Researcher: The target is a STAS domain-containing protein from Enterobacterales: MSDQLRWELKAEQLCLIGELERETLLPLWQQRELVMERVESIDVSALERVDSGGLALLVHLRQIAIRHGRKPRFTGINDKLNSLIALYNLQKIISSSD

The starting nanobody is: QVQLQESGGGLVQAGGSLRLSCAASGTISNIYLMGWYRQAPGKQREWVAGILSSGRTGYADFVKGRFTISRDNAKNTVFLQMNSLKPEDTAVYYCNRNDGSDDSDDAPWGKGTQVTVSS

Co-folded model of the target and the binder:
Amino acid sequence: MSDQLRWELKAEQLCLIGELERETLLPLWQQRELVMERVESIDVSALERVDSGGLALLVHLRQIAIRHGRKPRFTGINDKLNSLIALYNLQKIISSSD
Amino acid sequence: QVQLQESGGGLVQAGGSLRLSCAASGTISNIYLMGWYRQAPGKQREWVAGILSSGRTGYADFVKGRFTISRDNAKNTVFLQMNSLKPEDTAVYYCNRNDGSDDSDDAPWGKGTQVTVSS
């Protein structure tokens, strides 16, 4: 399988790249506490596919940042991801900053 | 740009210990997150442990206190102390970085170091 999830930490921004799905999310899930230690924003513009498991992971990443006393931002939400967010009534939780 | 070389694997009986080393060819003091991974034949590579530049660590659930990751920035080396080894720990072990440096999306995996735990 060539489908993969990758990520990059650049200062206080987490950039998610590729596939964020049930089959690809486990490495990020396992490392979530380390990855999110200083993250203030999550850039999802380079995600090609997201399923409901991936969406659940995004909610968890947000909760980790909140636990650390931050107001996390999501950037780069495309139309497909926005539709998935709306389908699960998560607009109040996962929304573009501003 | 930074090349990583794993060493310290070997054959050990169940209950034994091994200490793995991950030597870097360049400076690692600014690499935010380093990790150990493993891959058994026919399985996908899985995360084992990670360590931040701050020294904070994290472990996969299956480790259950048996492994300890550490780093020595002066020696450009990351270690994995593995105790109470079980046959299911048999795998090739790899180190890698995943911290958003300019070369992070192009950081190829090394050859790894074989750990074999006999019953």
């Amino acid at each position: 399988m060539s489908d993969q999830l990758r990520w990059e930490l650049k200062a206080e921004q987490l950039c998610l790249i590729g596939e964020l799905e049930r089959e690809t999310l486990l490495p990020l899930w396992q490392q979530r506490e380390l990855v999110m230690e200083r993250v203030e924003s999550i850039d999802v513009s380079a995600l090609e596919r997201v399923d409901s498991g991936g969406l659940a992971l995004l909610v968890h990443l947000r909760q980790i940042a909140i636990r650390h006393g931050r107001k996390p931002r999501f950037t780069g939400i495309n139309d497909k991801l926005n539709s998935l967010i709306a389908l699960y009534n998560l607009q109040k939780i996962i929304s573009s900053s501003d | 740009q930074v090349q990583l070389q794993e060493s310290g694997g070997g054959l050990v009986q169940a209950g034994g210990s091994l200490r793995l080393s991950c030597a870097a060819s360049g400076t690692i003091s600014n690499i935010y997150l380093m990790g150990w991974y493993r891959q058994a034949p026919g399985k996908q590579r899985e995360w084992v442990a990670g360590i931040l530049s701050s020294g904070r660590t994290g472990y996969a659930d299956f480790v259950k206190g048996r492994f300890t990751i550490s780093r020595d920035n002066a020696k450009n080396t990351v270690f994995l102390q593995m105790n109470s080894l079980k046959p299911e720990d048999t795998a090739v072990y790899y180190c890698n970085r995943n911290d958003g440096s300019d070369d992070s999306d192009d950081a190829p995996w090394g050859k790894g170091t074989q750990v074999t735990v006999s019953s």

Modeller: All structures and binding outcomes here are computational estimates, not measurements.

Researcher: Numbering each chain sequentially, what do the binder substitutions Y32K, G50V, L52K and G100Y do together?

Modeller: Predicted affinity is far lower. In the baseline, CDR1's Y32 rests on target L9 and CDR2's L52 on target L34 and E37, while both glycines only graze the target. The variant has no reliable pose, and no single substitution can be blamed.

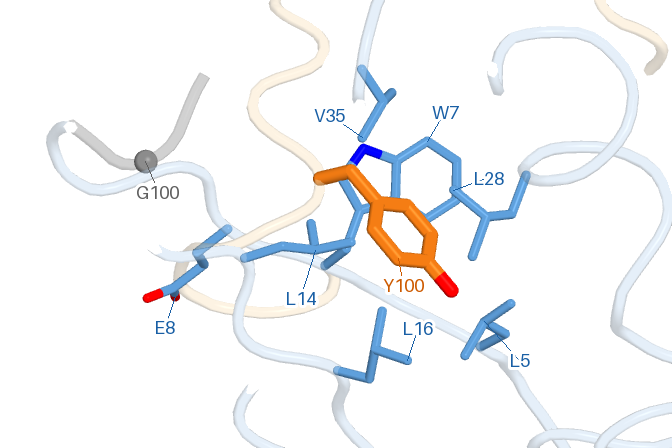
G100Y overlaid on the earlier pose near target W7, E8 and V35, with old side chains gray, new ones orange and target residues blue. Dashes in these pictures mark polar contacts in a single prediction; the discussion ignores those that don't recur across predictions.

Researcher: What about N98D in CDR3?

Modeller: It is expected to reduce affinity sharply. N98 lies against target W7; with aspartate, no convincing complex emerges. An unpartnered charge may be costly in this setting.

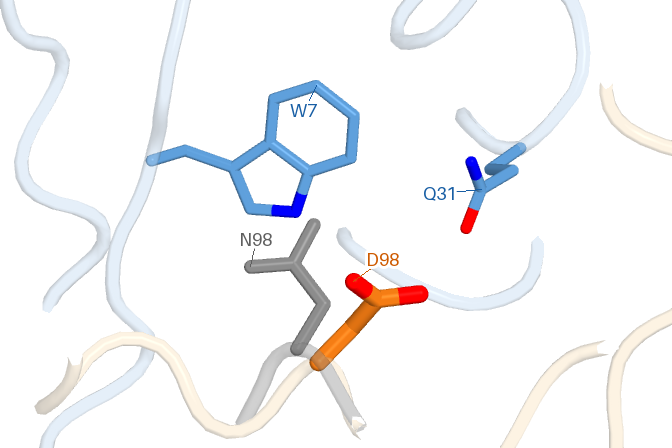
N98D overlaid on the earlier pose, with target W7 and Q31.

Researcher: And Y32F, L33F, R56K and T57S together?

Modeller: By the model, that design is much less likely to bind. Binder L33 and R56 originally contact target L34, and R56 forms a salt bridge with target E37. The substitutions look conservative, yet the pose becomes uncertain.

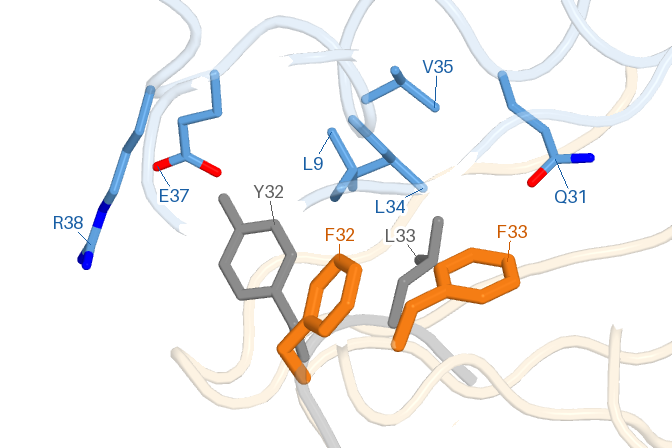
Y32F and L33F overlaid on the earlier pose, with target L9, L34 and V35.

Researcher: How does G58H in CDR2 fare?

Modeller: Predicted affinity falls steeply. The glycine just brushes target L34. There may be no room for a ring, though without a dependable pose that is inference.

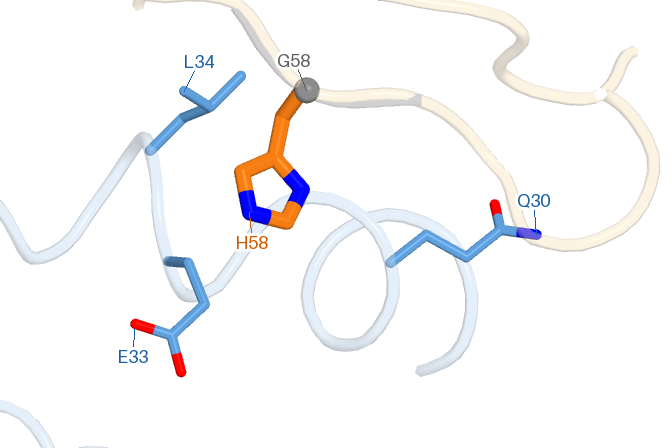
G58H overlaid on the earlier pose, with target Q30, E33 and L34.

Researcher: What does R56Y do?

Modeller: It is expected to reduce affinity. Tyrosine cannot reproduce arginine's salt bridge to target E37, which may matter here, but the variant's placement is unclear.

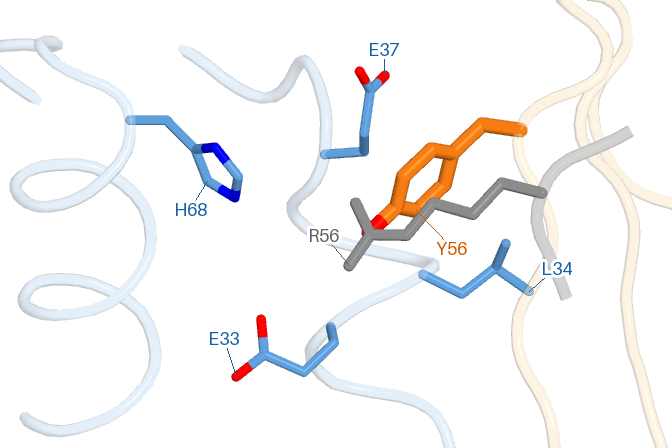
R56Y with target E33, L34 and E37.

Researcher: And L33A?

Modeller: Binding becomes far less likely, by the model, and no pose is trustworthy. Alanine is probably too short to keep leucine's hydrophobic contact with target L34.

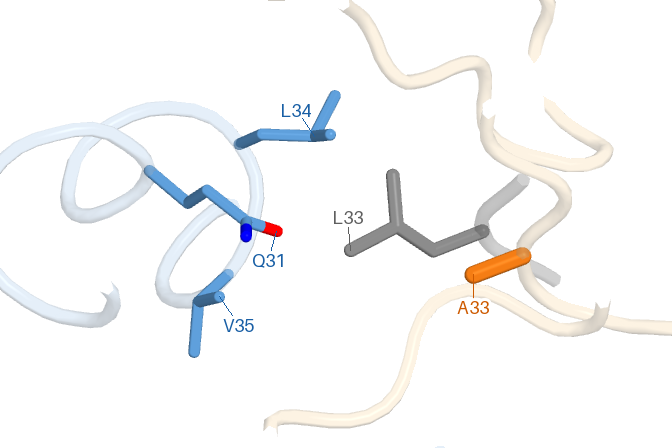
L33A with target Q31, L34 and V35.

Researcher: What happens with D99G in CDR3?

Modeller: Predicted affinity is far higher, making this the baseline. The aspartate hardly reaches target L9, whereas glycine's backbone hydrogen-bonds to target Q31. Binder Y32 gains hydrogen bonds to the backbone of target E37 and R38, and R56 a salt bridge to target E33. Removing the side chain may let the loop settle.

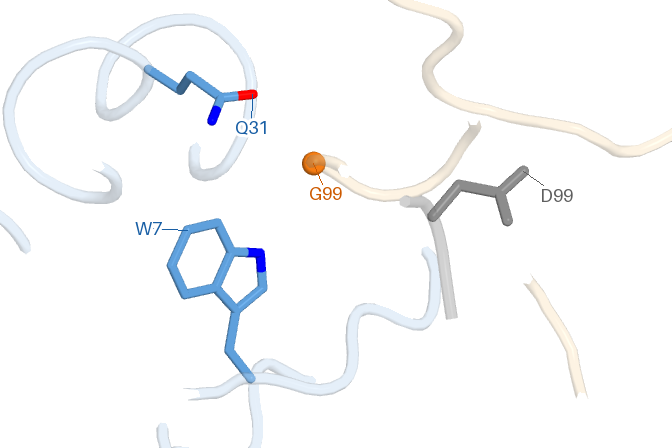
D99G with target W7 and Q31, the old binder overlaid on the new pose.

Researcher: How does Y32A compare with that?

Modeller: Predicted affinity is lower. Alanine keeps the contact with target L9 but loses tyrosine's hydrogen bonds to the backbone of target L34, E37 and R38. The pose shifts, and the R56 bridge to target E33 breaks.

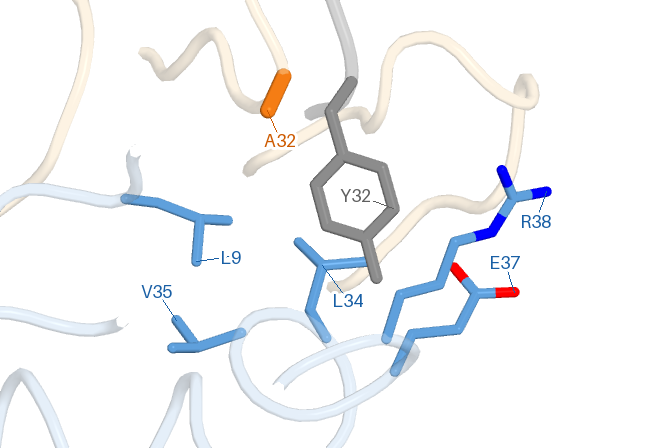
Y32A with target L9, L34, E37 and R38.

Researcher: What about L33W?

Modeller: It is expected to reduce affinity greatly. Leucine now nestles against target L34 and V35. Tryptophan yields no credible pose, perhaps because it overfills the space.

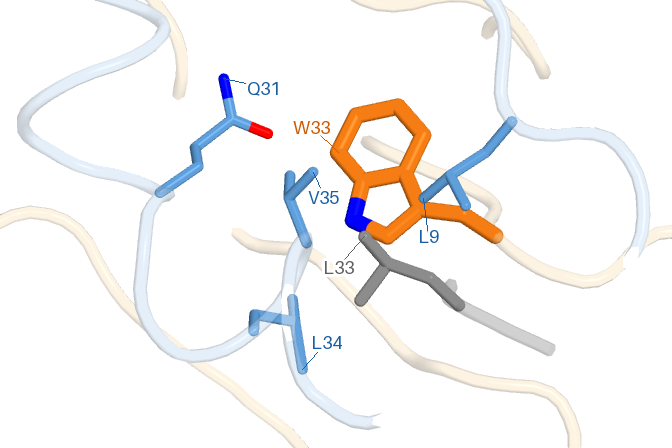
L33W with target Q31, L34 and V35.

Researcher: And D103S in CDR3?

Modeller: Predicted affinity is essentially unchanged, so the baseline stays. Aspartate has no lasting target contact, while serine hydrogen-bonds to target E8. A new bond need not bring a net gain.

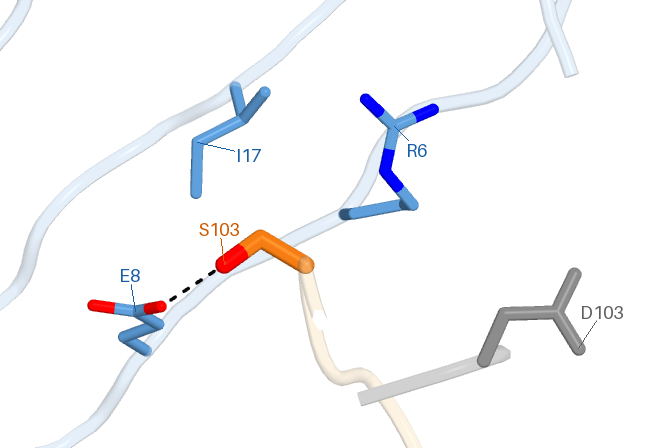
D103S with target R6, E8 and I17, the old binder overlaid on the new pose.

Researcher: What does G99L do?

Modeller: The design is much less likely to bind, by the model. Leucine only skims target W7 and Q31. Hydrogen bonds to Q31 from glycine's backbone and from framework Y37 both disappear, suggesting that a side chain disturbs the fit.

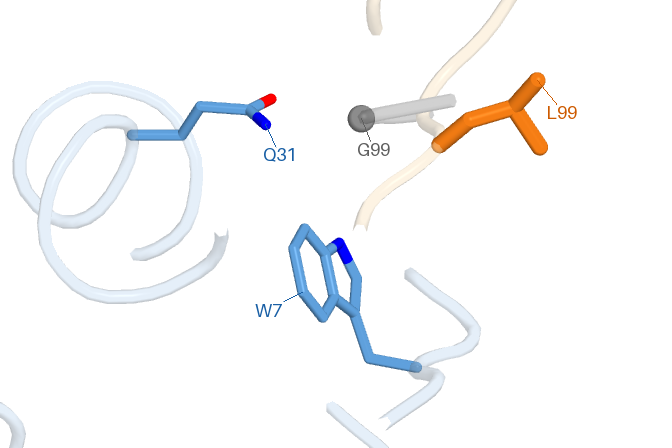
G99L with target W7 and Q31.

Researcher: How about S101D, in the same loop?

Modeller: Predicted affinity drops. Serine touches target W7 and hydrogen-bonds to its backbone, while aspartate finds no stable partner. The G99 bond to target Q31 also goes.

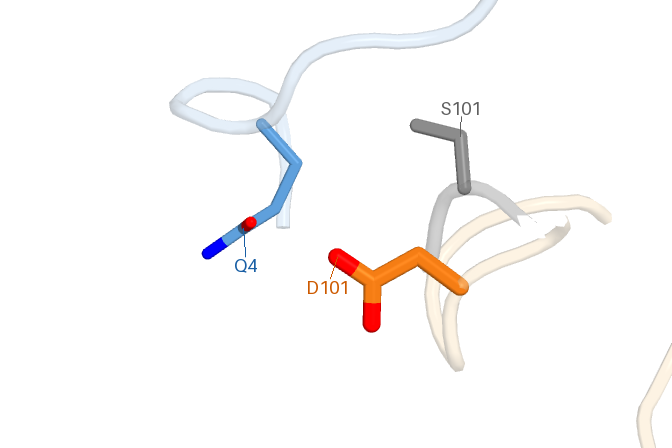
S101D with target Q4, the old binder overlaid on the new pose.

Researcher: What comes of combining Y32A, L52N, N98D and D103S?

Modeller: The combination is expected to enhance affinity and becomes the baseline. The pose shifts. N52 trades leucine's packing for a hydrogen bond to target E37, which binder S54 also bonds as R56 lets go. Framework W47 bonds to target Q31, A32 touches target L9, D98 meets target W7, and S103 has no persistent contact. No substitution can take sole credit. Y32A and N98D each hurt earlier predictions, so their effects appear to depend on context.

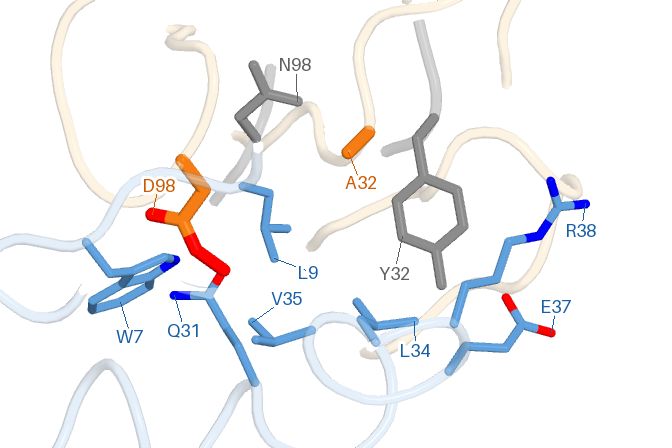
Y32A and N98D with target W7, L9, Q31 and L34.

Researcher: And S101G on that baseline?

Modeller: Predicted affinity is higher, and the substitution is carried forward. Neither serine nor glycine makes much contact in this pose, but binder S103 now hydrogen-bonds to target E8 through both backbone and side chain. Glycine may let the loop bend into place.

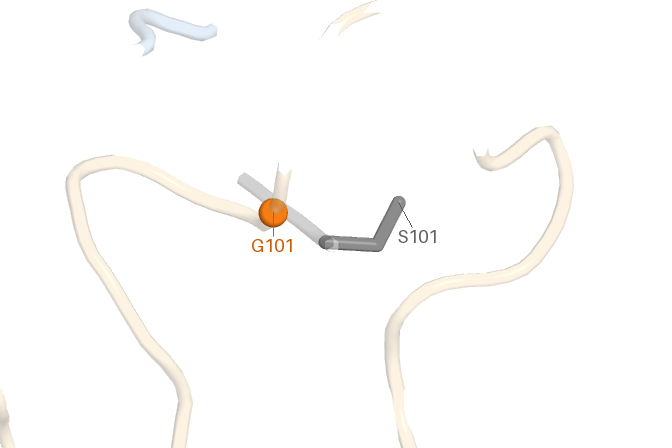
S101G, with no target residue close enough to be drawn.

Researcher: What does L33F do by itself?

Modeller: It is expected to reduce affinity substantially. Phenylalanine extends leucine's contact with target L34 to Q31 and V35, but binder D98 loses its packing against target L9. The ring may crowd the interface.

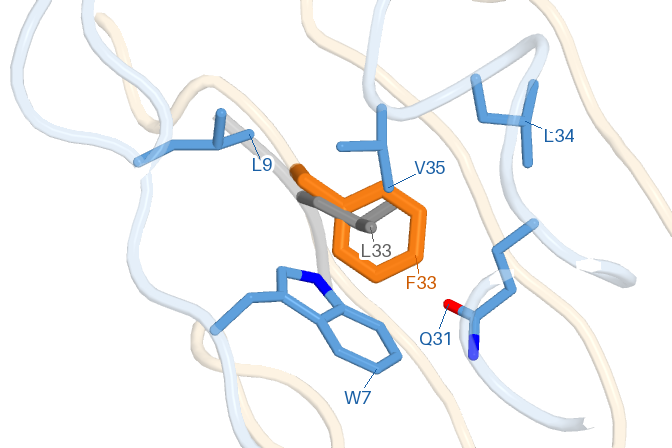
L33F with target L9, Q31, L34 and V35.

Researcher: How about R56K, D98I, S103R and D105I together?

Modeller: By the model, binding is less likely. K56 still touches target L34, and I105 gains packing against target R6, E8 and I17. However, I98 loses aspartate's hydrogen bond to the backbone of target L9, R103 brings positive charge near target K10, and G99 loses its backbone bond to target W7. The individual effects cannot be separated.

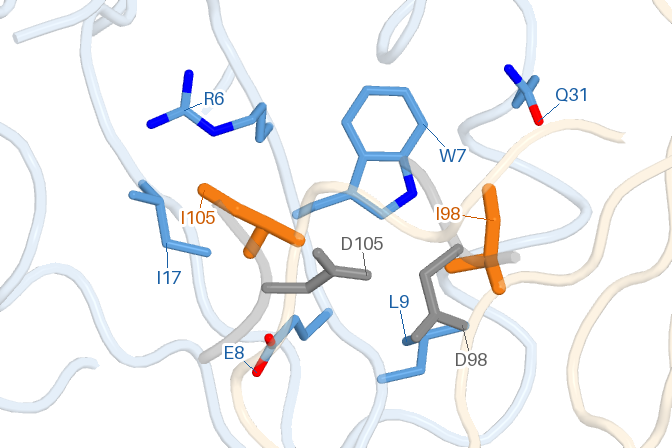
D98I and D105I with target R6, W7, E8, L9 and I17.

Researcher: And G99D?

Modeller: Predicted affinity is far lower. Position 99 switches its backbone pairing from target W7 to L9, and binder D98 loses its hold on target E8 and L9. As with leucine, a side chain seems to disrupt the loop's seating.

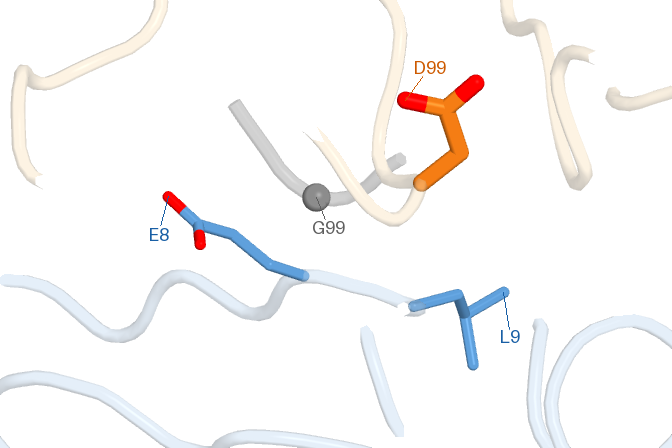
G99D with target E8 and L9, the old binder overlaid on the new pose.

Researcher: What about D98W?

Modeller: Binding is far less likely, by the model. Aspartate lies along target W7, E8 and L9, whereas tryptophan only grazes W7. The backbone bonds from G99 and S103 also vanish, so the bulk probably displaces the loop.

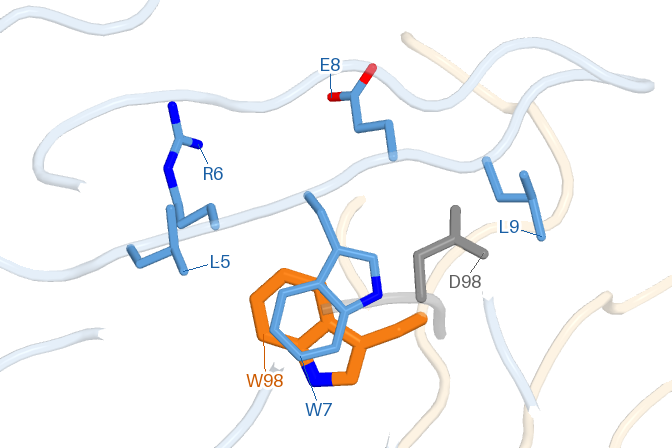
D98W with target W7, E8 and L9.

Researcher: Which design is best overall?

Modeller: The one carrying Y32A, L52N, N98D, D99G, S101G and D103S, with a confidently modelled interface and far higher predicted affinity than the start: QVQLQESGGGLVQAGGSLRLSCAASGTISNIALMGWYRQAPGKQREWVAGINSSGRTGYADFVKGRFTISRDNAKNTVFLQMNSLKPEDTAVYYCNRDGGGDSSDDAPWGKGTQVTVSS

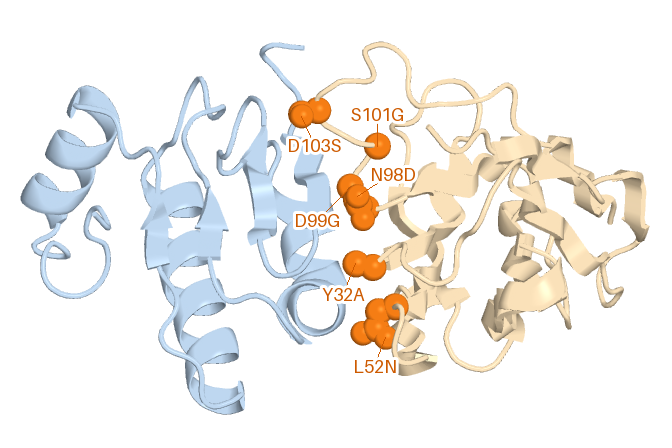
The final complex, with the target pale blue, the binder pale orange and side chains that differ from the start as orange spheres.

Researcher: What does this target want from a binder?

Modeller: The predictions favor a flexible CDR3 along the target's W7–L9 strand: glycine at 99 pairing with W7's backbone, glycine at 101, and, in this pose, compact polar D98 and S103 bonding to L9's backbone and to E8. Binder A32 also touches L9.

On the target's helical face, they favor a medium-sized aliphatic leucine at 33 against L34, with R56 alongside. Framework Y37 and W47 hydrogen-bond to target Q31, and polar N52 and S54 to target E37, although those roles are not individually isolated.

They disfavor aspartate or leucine at 99, alanine or aromatics at 33, tryptophan at 98 and, in earlier baselines, tyrosine at 56, histidine at 58 and aspartate at 101. Extra bulk that unseats CDR3 is expected to cost more than its new contacts return.